Designing a minibinder for the J domain of yeast ER-localized J domain-containing protein 5

The binder covers a mostly helical face of this Saccharomyces cerevisiae domain, where aromatic and aliphatic side chains lie between the N-terminal loop and a charged patch. Every structure and outcome here is computed, and none has been checked by experiment.

Target: DMNFYKFLKLPKLQNSSTKEITKNLRKLSKKYHPDKNPKYRKLYERLNLATQILSNSSNRKIYDYYLQN

Starting binder: SLSKKEILQLELEKAIEEKMSIFKALDIYMNIEDKINDDDDDDDDDDDDEEEELEATEKALDKEWDFLRKKLNENNKKMDKIEKELQ

Backbone model:
Amino acid sequence: DMNFYKFLKLPKLQNSSTKEITKNLRKLSKKYHPDKNPKYRKLYERLNLATQILSNSSNRKIYDYYLQN
Amino acid sequence: SLSKKEILQLELEKAIEEKMSIFKALDIYMNIEDKINDDDDDDDDDDDDEEEELEATEKALDKEWDFLRKKLNENNKKMDKIEKELQ
């Protein structure tokens, strides 16, 4: 079962801090930037959306609640 | 009759349920796409037919993802407005 934490390959999953999440996005963005290969564009957009959701405290609380239910 | 605050609370609860449904849909599409992108070079005998179906599936998934992203943005704006009115 995929979720945003697994999609972003965060080692601490739900225990990741916002700083760890944004730092991880910077690493993934360097690897999968669409400037390197245009086929990464959709992956890149999805990486950014998942990070945006988990970095917003309100959205993250709702996402974590959904995962438990 | 419901007060303005009670109406806003009900609208907020509805928006939260909507947001969870959007998250569920996003997770489902990440699972589907992961399987498609995880295709290796199978050397399958029917690559013309499968290639066309994979391209159509990827296009449909991209379209649905963009729709869900827009729905999430609209939901975020709606919740922000409701929460400001509840202050």
């Amino acid at each position: 079962d995929m979720n945003f934490y697994k999609f972003l390959k965060l080692p601490k999953l739900q225990n990741s801090s916002t700083k760890e999440i944004t730092k991880n996005l910077r690493k993934l963005s360097k690897k999968y930037h669409p400037d390197k290969n245009p086929k990464y564009r959709k992956l890149y957009e999805r990486l950014n959306l998942a990070t945006q959701i988990l970095s917003n405290s309100s959205n993250r609380k709702i996402y974590d609640y959904y995962l438990q239910n | 009759s419901l007060s303005k605050k009670e109406i806003l609370q009900l609208e907020l609860e509805k928006a939260i349920e909507e947001k969870m449904s959007i998250f569920k849909a996003l997770d489902i599409y990440m699972n589907i796409e992961d399987k498609i992108n995880d295709d290796d070079d199978d050397d399958d005998d029917d690559d013309d037919d499968e290639e066309e179906e994979l391209e159509a599936t990827e296009k449909a998934l991209d379209k649905e993802w963009d729709f869900l992203r827009k729905k999430l943005n609209e939901n975020n704006k709606k919740m922000d407005k409701i929460e400001k009115e509840l202050q």

The 87-residue binder touches the target with two helices. Helix 1, through positions 16 to 33, reaches from the target's I62 and Y66 to its M2 and R46. Helix 2, through positions 62 to 79, meets the target's K42, R46, L49, I53 and I62. Each step swaps binder residues in the baseline, the best design so far.

Step 1. Are F23M and E33Q a help, a hindrance or neither for binding?

Prediction: a large hindrance. On helix 1, methionine 23 keeps the target's I53, I62 and Y63 and adds N59, but loses Y66. Glutamine 33 reduces a salt bridge with the target's R46 to a hydrogen bond. Either loss could matter.

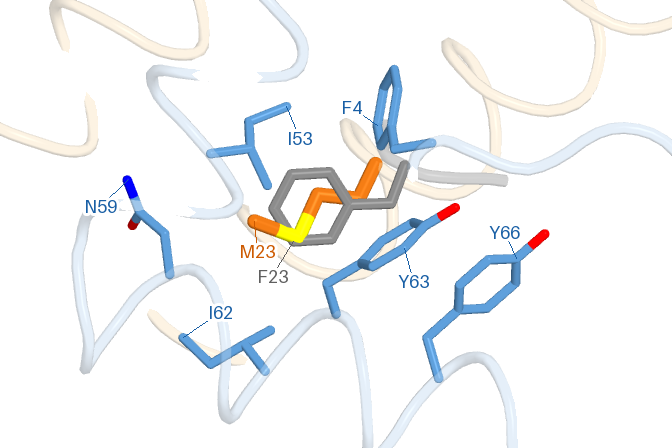
F23M beside target I53, I62, Y63 and Y66, with the old side chain gray, the new one orange and target residues blue. Here and below, any dashes link polar atoms that lie close in one sampled model; the text counts only contacts that most of the models share.

Step 2. In the model, do F23Y and W65V tighten or loosen the complex?

Prediction: they loosen it greatly. Tyrosine 23 keeps the phenylalanine's contacts and hydrogen-bonds to the backbone of target N59. On helix 2, valine loses the tryptophan's packing against target R46 and L49, and the binder shifts. That missing bulk is a plausible cause.

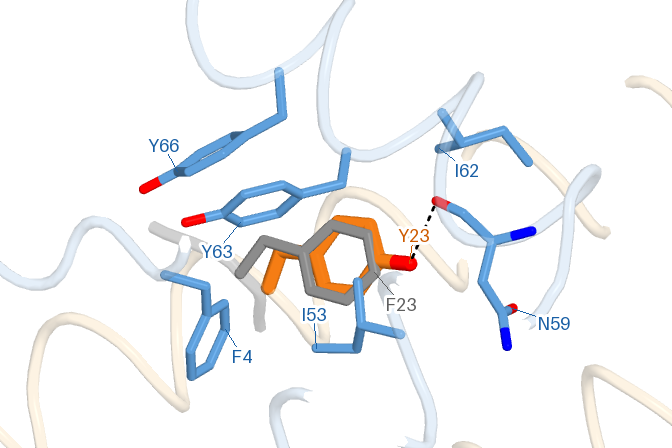
F23Y with target I53, N59, I62, Y63 and Y66.

Step 3. Are L26E and L61V likely to strengthen binding?

Prediction: no, they probably weaken it severely. The model finds no reliable placement for the binder. Its L26 lies against target F4 and L49 in the baseline, while its L61 only grazes target R46, so putting charge in a greasy spot is the likelier problem.

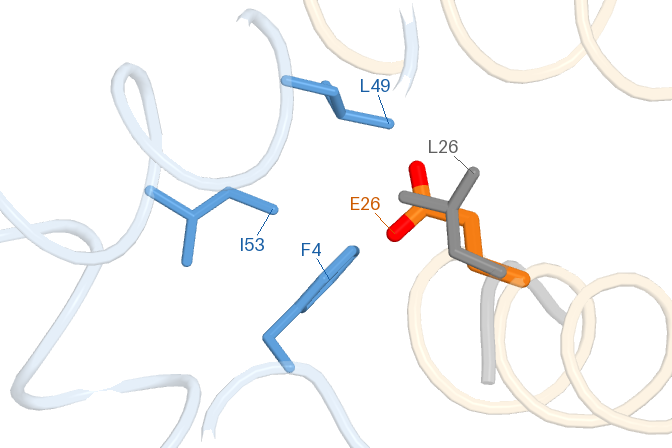
L26E with target F4, L49 and I53.

Step 4. What would you anticipate from K19E and M79S?

Prediction: a steep decline, again with no dependable binding position. The baseline's K19 hydrogen-bonds to target N59, and both K19 and M79 rest on target I62. Shorter, polar replacements may leave that isoleucine poorly covered.

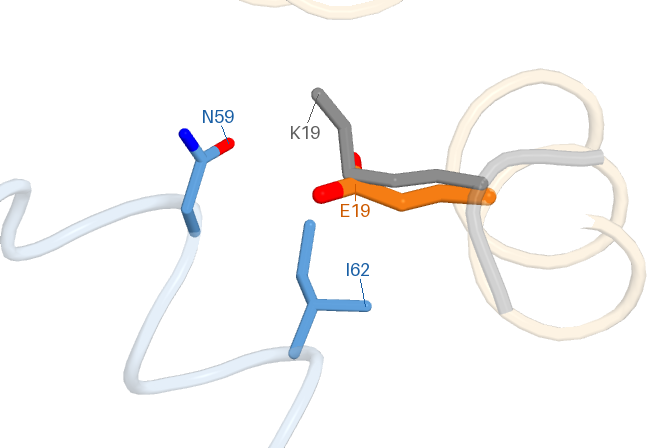
K19E with target N59 and I62.

Step 5. How should a variant with F23Q, E33R, D66L and R69Y rank against the baseline?

Prediction: far below it, with its placement uncertain. The swaps remove the ring that meets target I53 and Y63, put a positive charge near target R46, and replace the helix 2 residues beside target E45 and L49. Their effects cannot be separated.

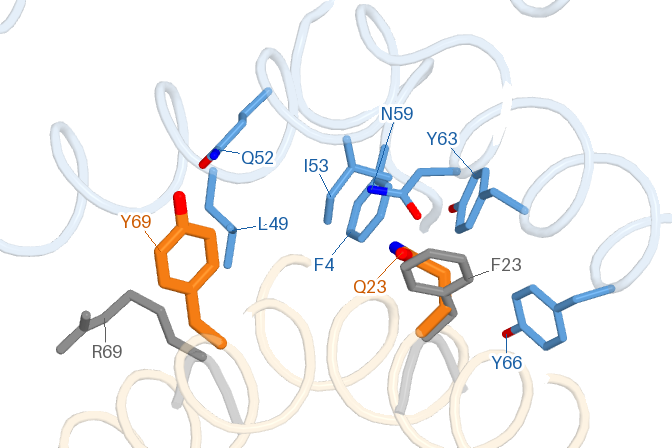
F23Q and R69Y, overlaid on the baseline's pose, with target F4, L49, I53 and Y63.

Step 6. Do M30R and D34Q help binding, hinder it or neither?

Prediction: they hinder it badly. Arginine 30 still touches target F4 and F7 but gives up M2 and N3, and the binder's R69 leaves target L49. Position 34 only brushes target M2 either way, which suggests that the aromatic patch is a poor home for arginine's charge.

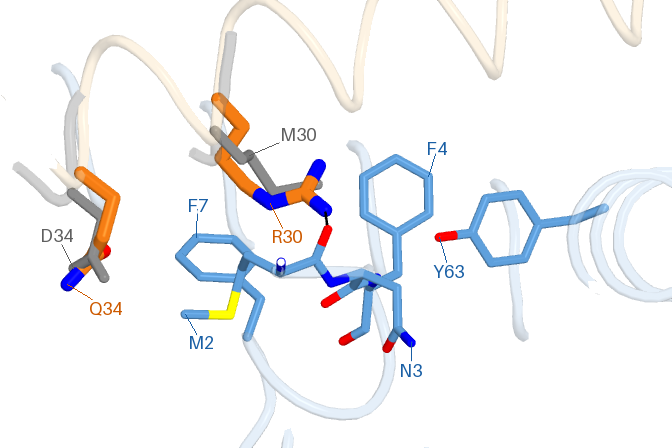
M30R and D34Q with target M2, N3, F4 and F7.

Step 7. Do K19L, F23Y, K24R and E33M tighten or loosen the modelled complex?

Prediction: they loosen it. Leucine 19 keeps target I62 but cannot hydrogen-bond to N59, and methionine 33 forfeits the salt bridge to target R46. Tyrosine 23 adds target F4, and arginine 24 stays on target Y66. The polar losses may outweigh the extra packing.

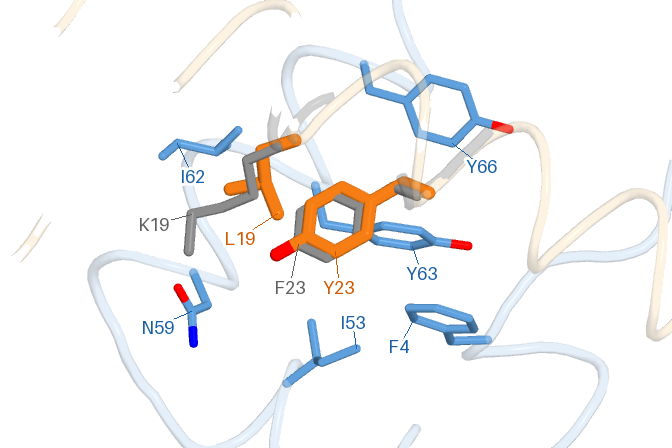
F23Y and K19L with target F4, N59, I62 and Y66.

Step 8. Is binding likely to strengthen with M20V, F23Y, D34E and D62S?

Prediction: no, it probably becomes much weaker. Valine 20 loses target Y65, and serine 62 loses both the packing on target K42 and the salt bridge to R46. The binder's D27 also parts from target Y63. New contacts from tyrosine 23 to target N59 and glutamate 34 to target M2 apparently cannot compensate.

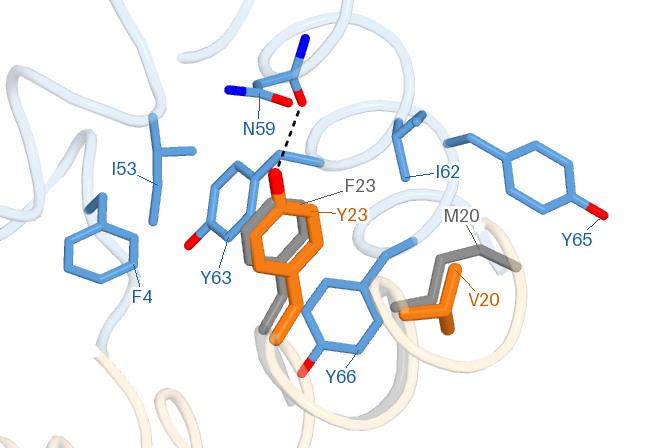
F23Y and M20V with target N59, I62, Y65 and Y66.

Step 9. What outcome would you expect from F23Y and D27E?

Prediction: essentially no change. Glutamate 27 preserves the hydrogen bonds to target Y63 and Y66, and both new side chains reach target F4, while the binder's N31 loses its hydrogen bond to target M2. Tyrosine at 23 is therefore tolerable, at least in this pairing.

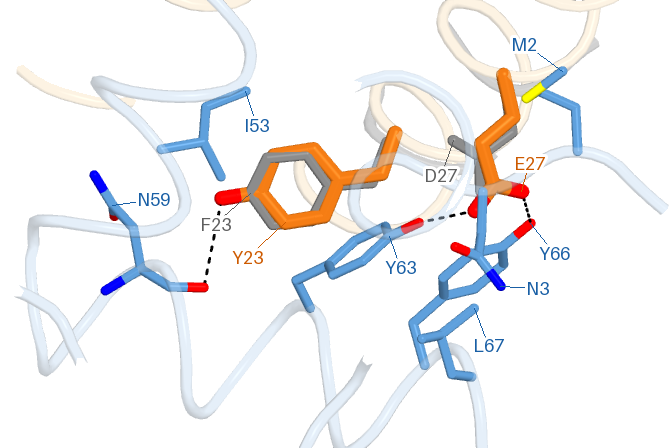
D27E and F23Y with target N3, I53, Y63 and Y66.

Step 10. Where should F23L, D27N, M30F and E33P rank against the baseline?

Prediction: below it. Leucine 23 loses target Y66, and phenylalanine 30 trades target M2 and N3 for R46 and A50. Asparagine 27 keeps the hydrogen bonds to target Y63 and Y66. Proline 33 loses target R46 and may strain the helix. The binder's D34 takes up a salt bridge to that arginine, but its D62 loses one.

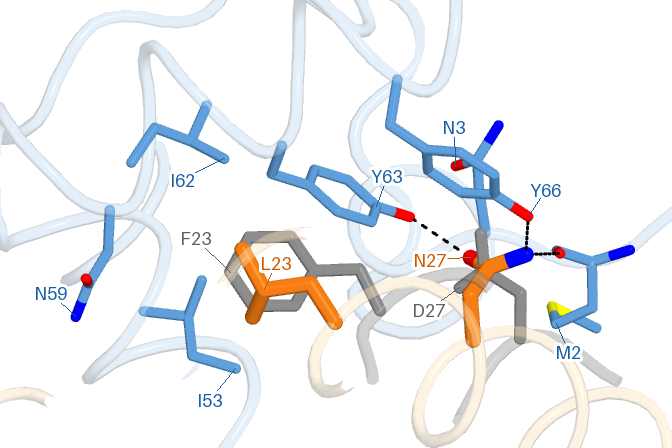
D27N and F23L with target M2, I53, Y63 and Y66.

Step 11. What is your verdict on K24R and N31T: help, hindrance or neither?

Prediction: a help, and both swaps enter the baseline. Arginine 24 rests on target Y66 as lysine did. Threonine 31 keeps the hydrogen bond to the backbone of target M2, while packing on that residue passes to the binder's D34. Such similar contacts do not clearly explain the gain.

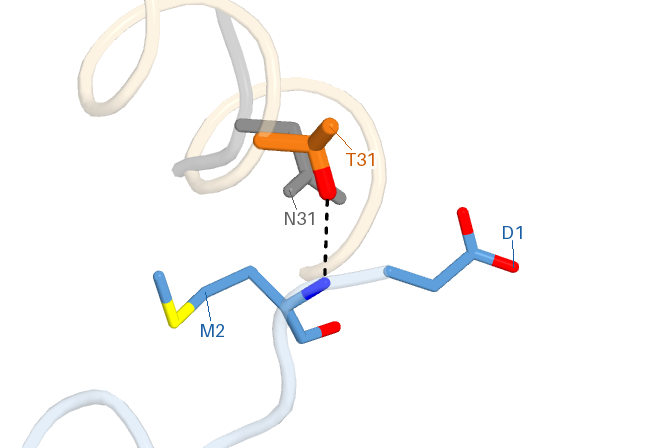
N31T with target D1 and M2.

Step 12. Does the modelled complex tighten or loosen with R24L, D27M, T31V and L61M?

Prediction: it loosens sharply. Leucine 24 still meets target Y66, and position 61 stays marginal. Methionine 27 and valine 31 touch the target but give up hydrogen bonds to its Y63, Y66 and M2 backbone. Greasy contact seems a poor substitute here.

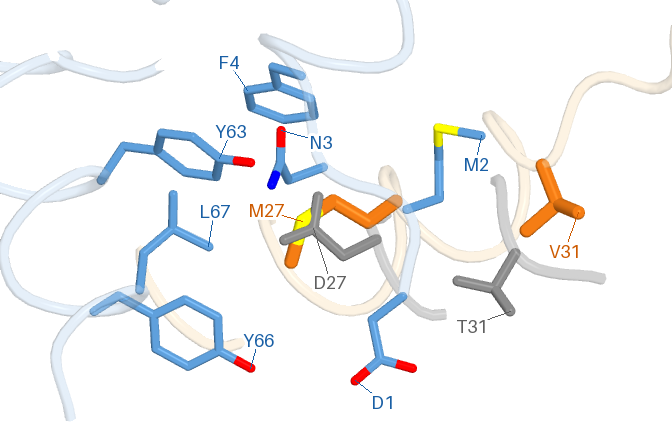
D27M and T31V with target M2, N3, Y63 and Y66.

Step 13. Are M20I and R69K likely to strengthen binding?

Prediction: no, they are probably neutral, so the baseline stands. Isoleucine 20 covers target I62, Y65 and Y66 as methionine does, and lysine 69 still lies on target L49. Both swaps conserve chemistry and contacts.

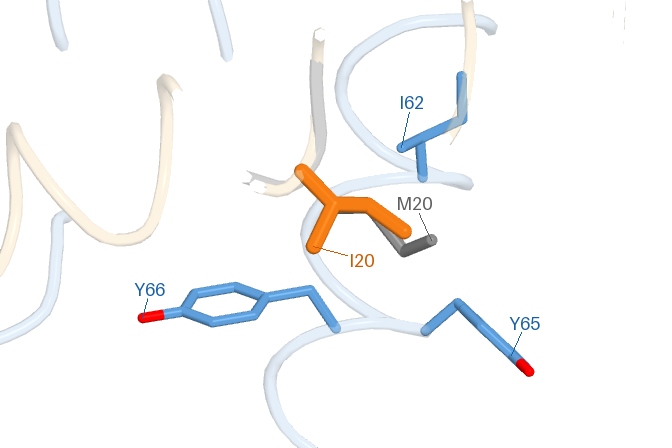
M20I with target I62, Y65 and Y66.

Step 14. If you tried F23Y and D62N, what would you anticipate?

Prediction: a large decline. Asparagine 62 cannot form the salt bridge to target R46, the binder moves, and tyrosine 23 retains only target I53. Since tyrosine is tolerated in step 9, the lost charge is the stronger suspect, though it is never tested alone.

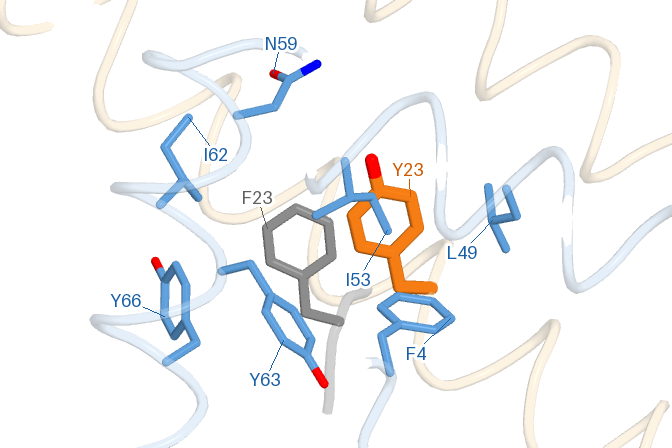
F23Y with target I53, I62, Y63 and Y66.

Step 15. How should D27N, M30L, D34E and E50L rank against the baseline?

Prediction: above it, and all are carried forward. Asparagine 27 keeps the hydrogen bond to target Y63 but releases Y66. Leucine 30 fits against target M2, F4 and F7, glutamate 34 stays on M2, and position 50 makes no lasting contact. The binder's Y29 now packs against and hydrogen-bonds to target R46, as its E33 loses that salt bridge. No single swap can take the credit.

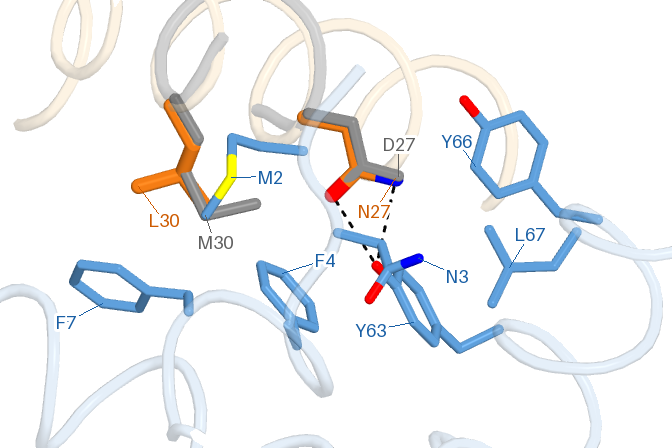
D27N and M30L with target M2, F4, F7 and Y63.

Step 16. Are E18Y and L26F a help, a hindrance or neither?

Prediction: neither, really, and they are not kept. Position 18 stays clear of the target. Phenylalanine 26 adds target L49 to the leucine's contact with F4, but the binder's Y29 lets go of target R46, perhaps cancelling the gain.

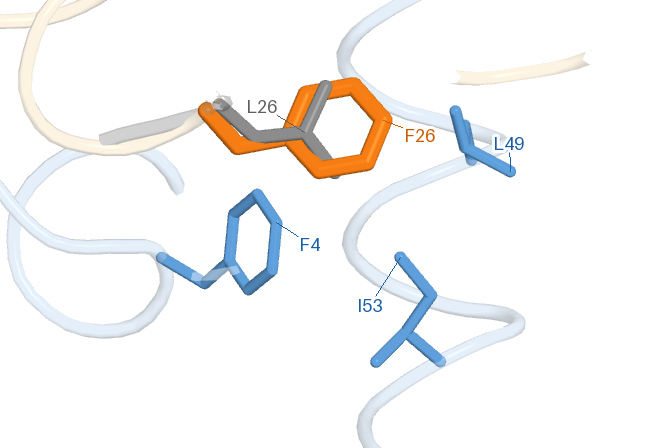
L26F with target F4, L49 and I53.

The best design overall comes from step 15. It carries K24R, D27N, M30L, N31T, D34E and E50L, has a confidently modelled interface, and is predicted to bind better than the start.

Final binder: SLSKKEILQLELEKAIEEKMSIFRALNIYLTIEEKINDDDDDDDDDDDDLEEELEATEKALDKEWDFLRKKLNENNKKMDKIEKELQ

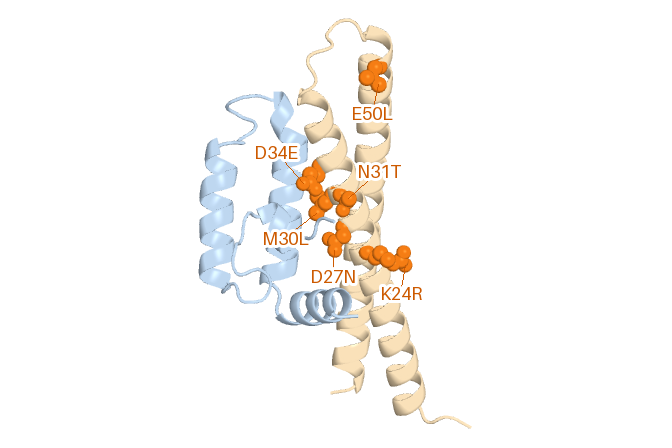
The whole final complex, with the target pale blue, the binder pale orange and side chains changed from the start as orange spheres.

Because every step combines swaps, the lessons for single positions are inferences. The predictions favor a nonpolar core on binder helix 1: an aromatic ring at 23 against target I53, I62, Y63 and Y66, methionine or isoleucine at 20, leucine or phenylalanine at 26 on target F4, and leucine or methionine at 30 on target M2, F4 and F7. Around it they favor hydrogen bonds from lysine 19 to target N59, from asparagine or an acid at 27 to target Y63, and from a small polar residue at 31 to the target's M2 backbone.

On helix 2 they favor aspartate 62 and tryptophan 65 at target R46, a long basic residue at 69 over target L49, and methionine 79 on target I62. Target R46 also has a helix 1 partner, E33 or Y29, in the favored designs. The predictions argue against charge at binder positions 26 or 30, losing the ring at 23, shrinking 65, neutralizing 62, and replacing the hydrogen-bonding residues at 19, 27 and 31 with greasy ones.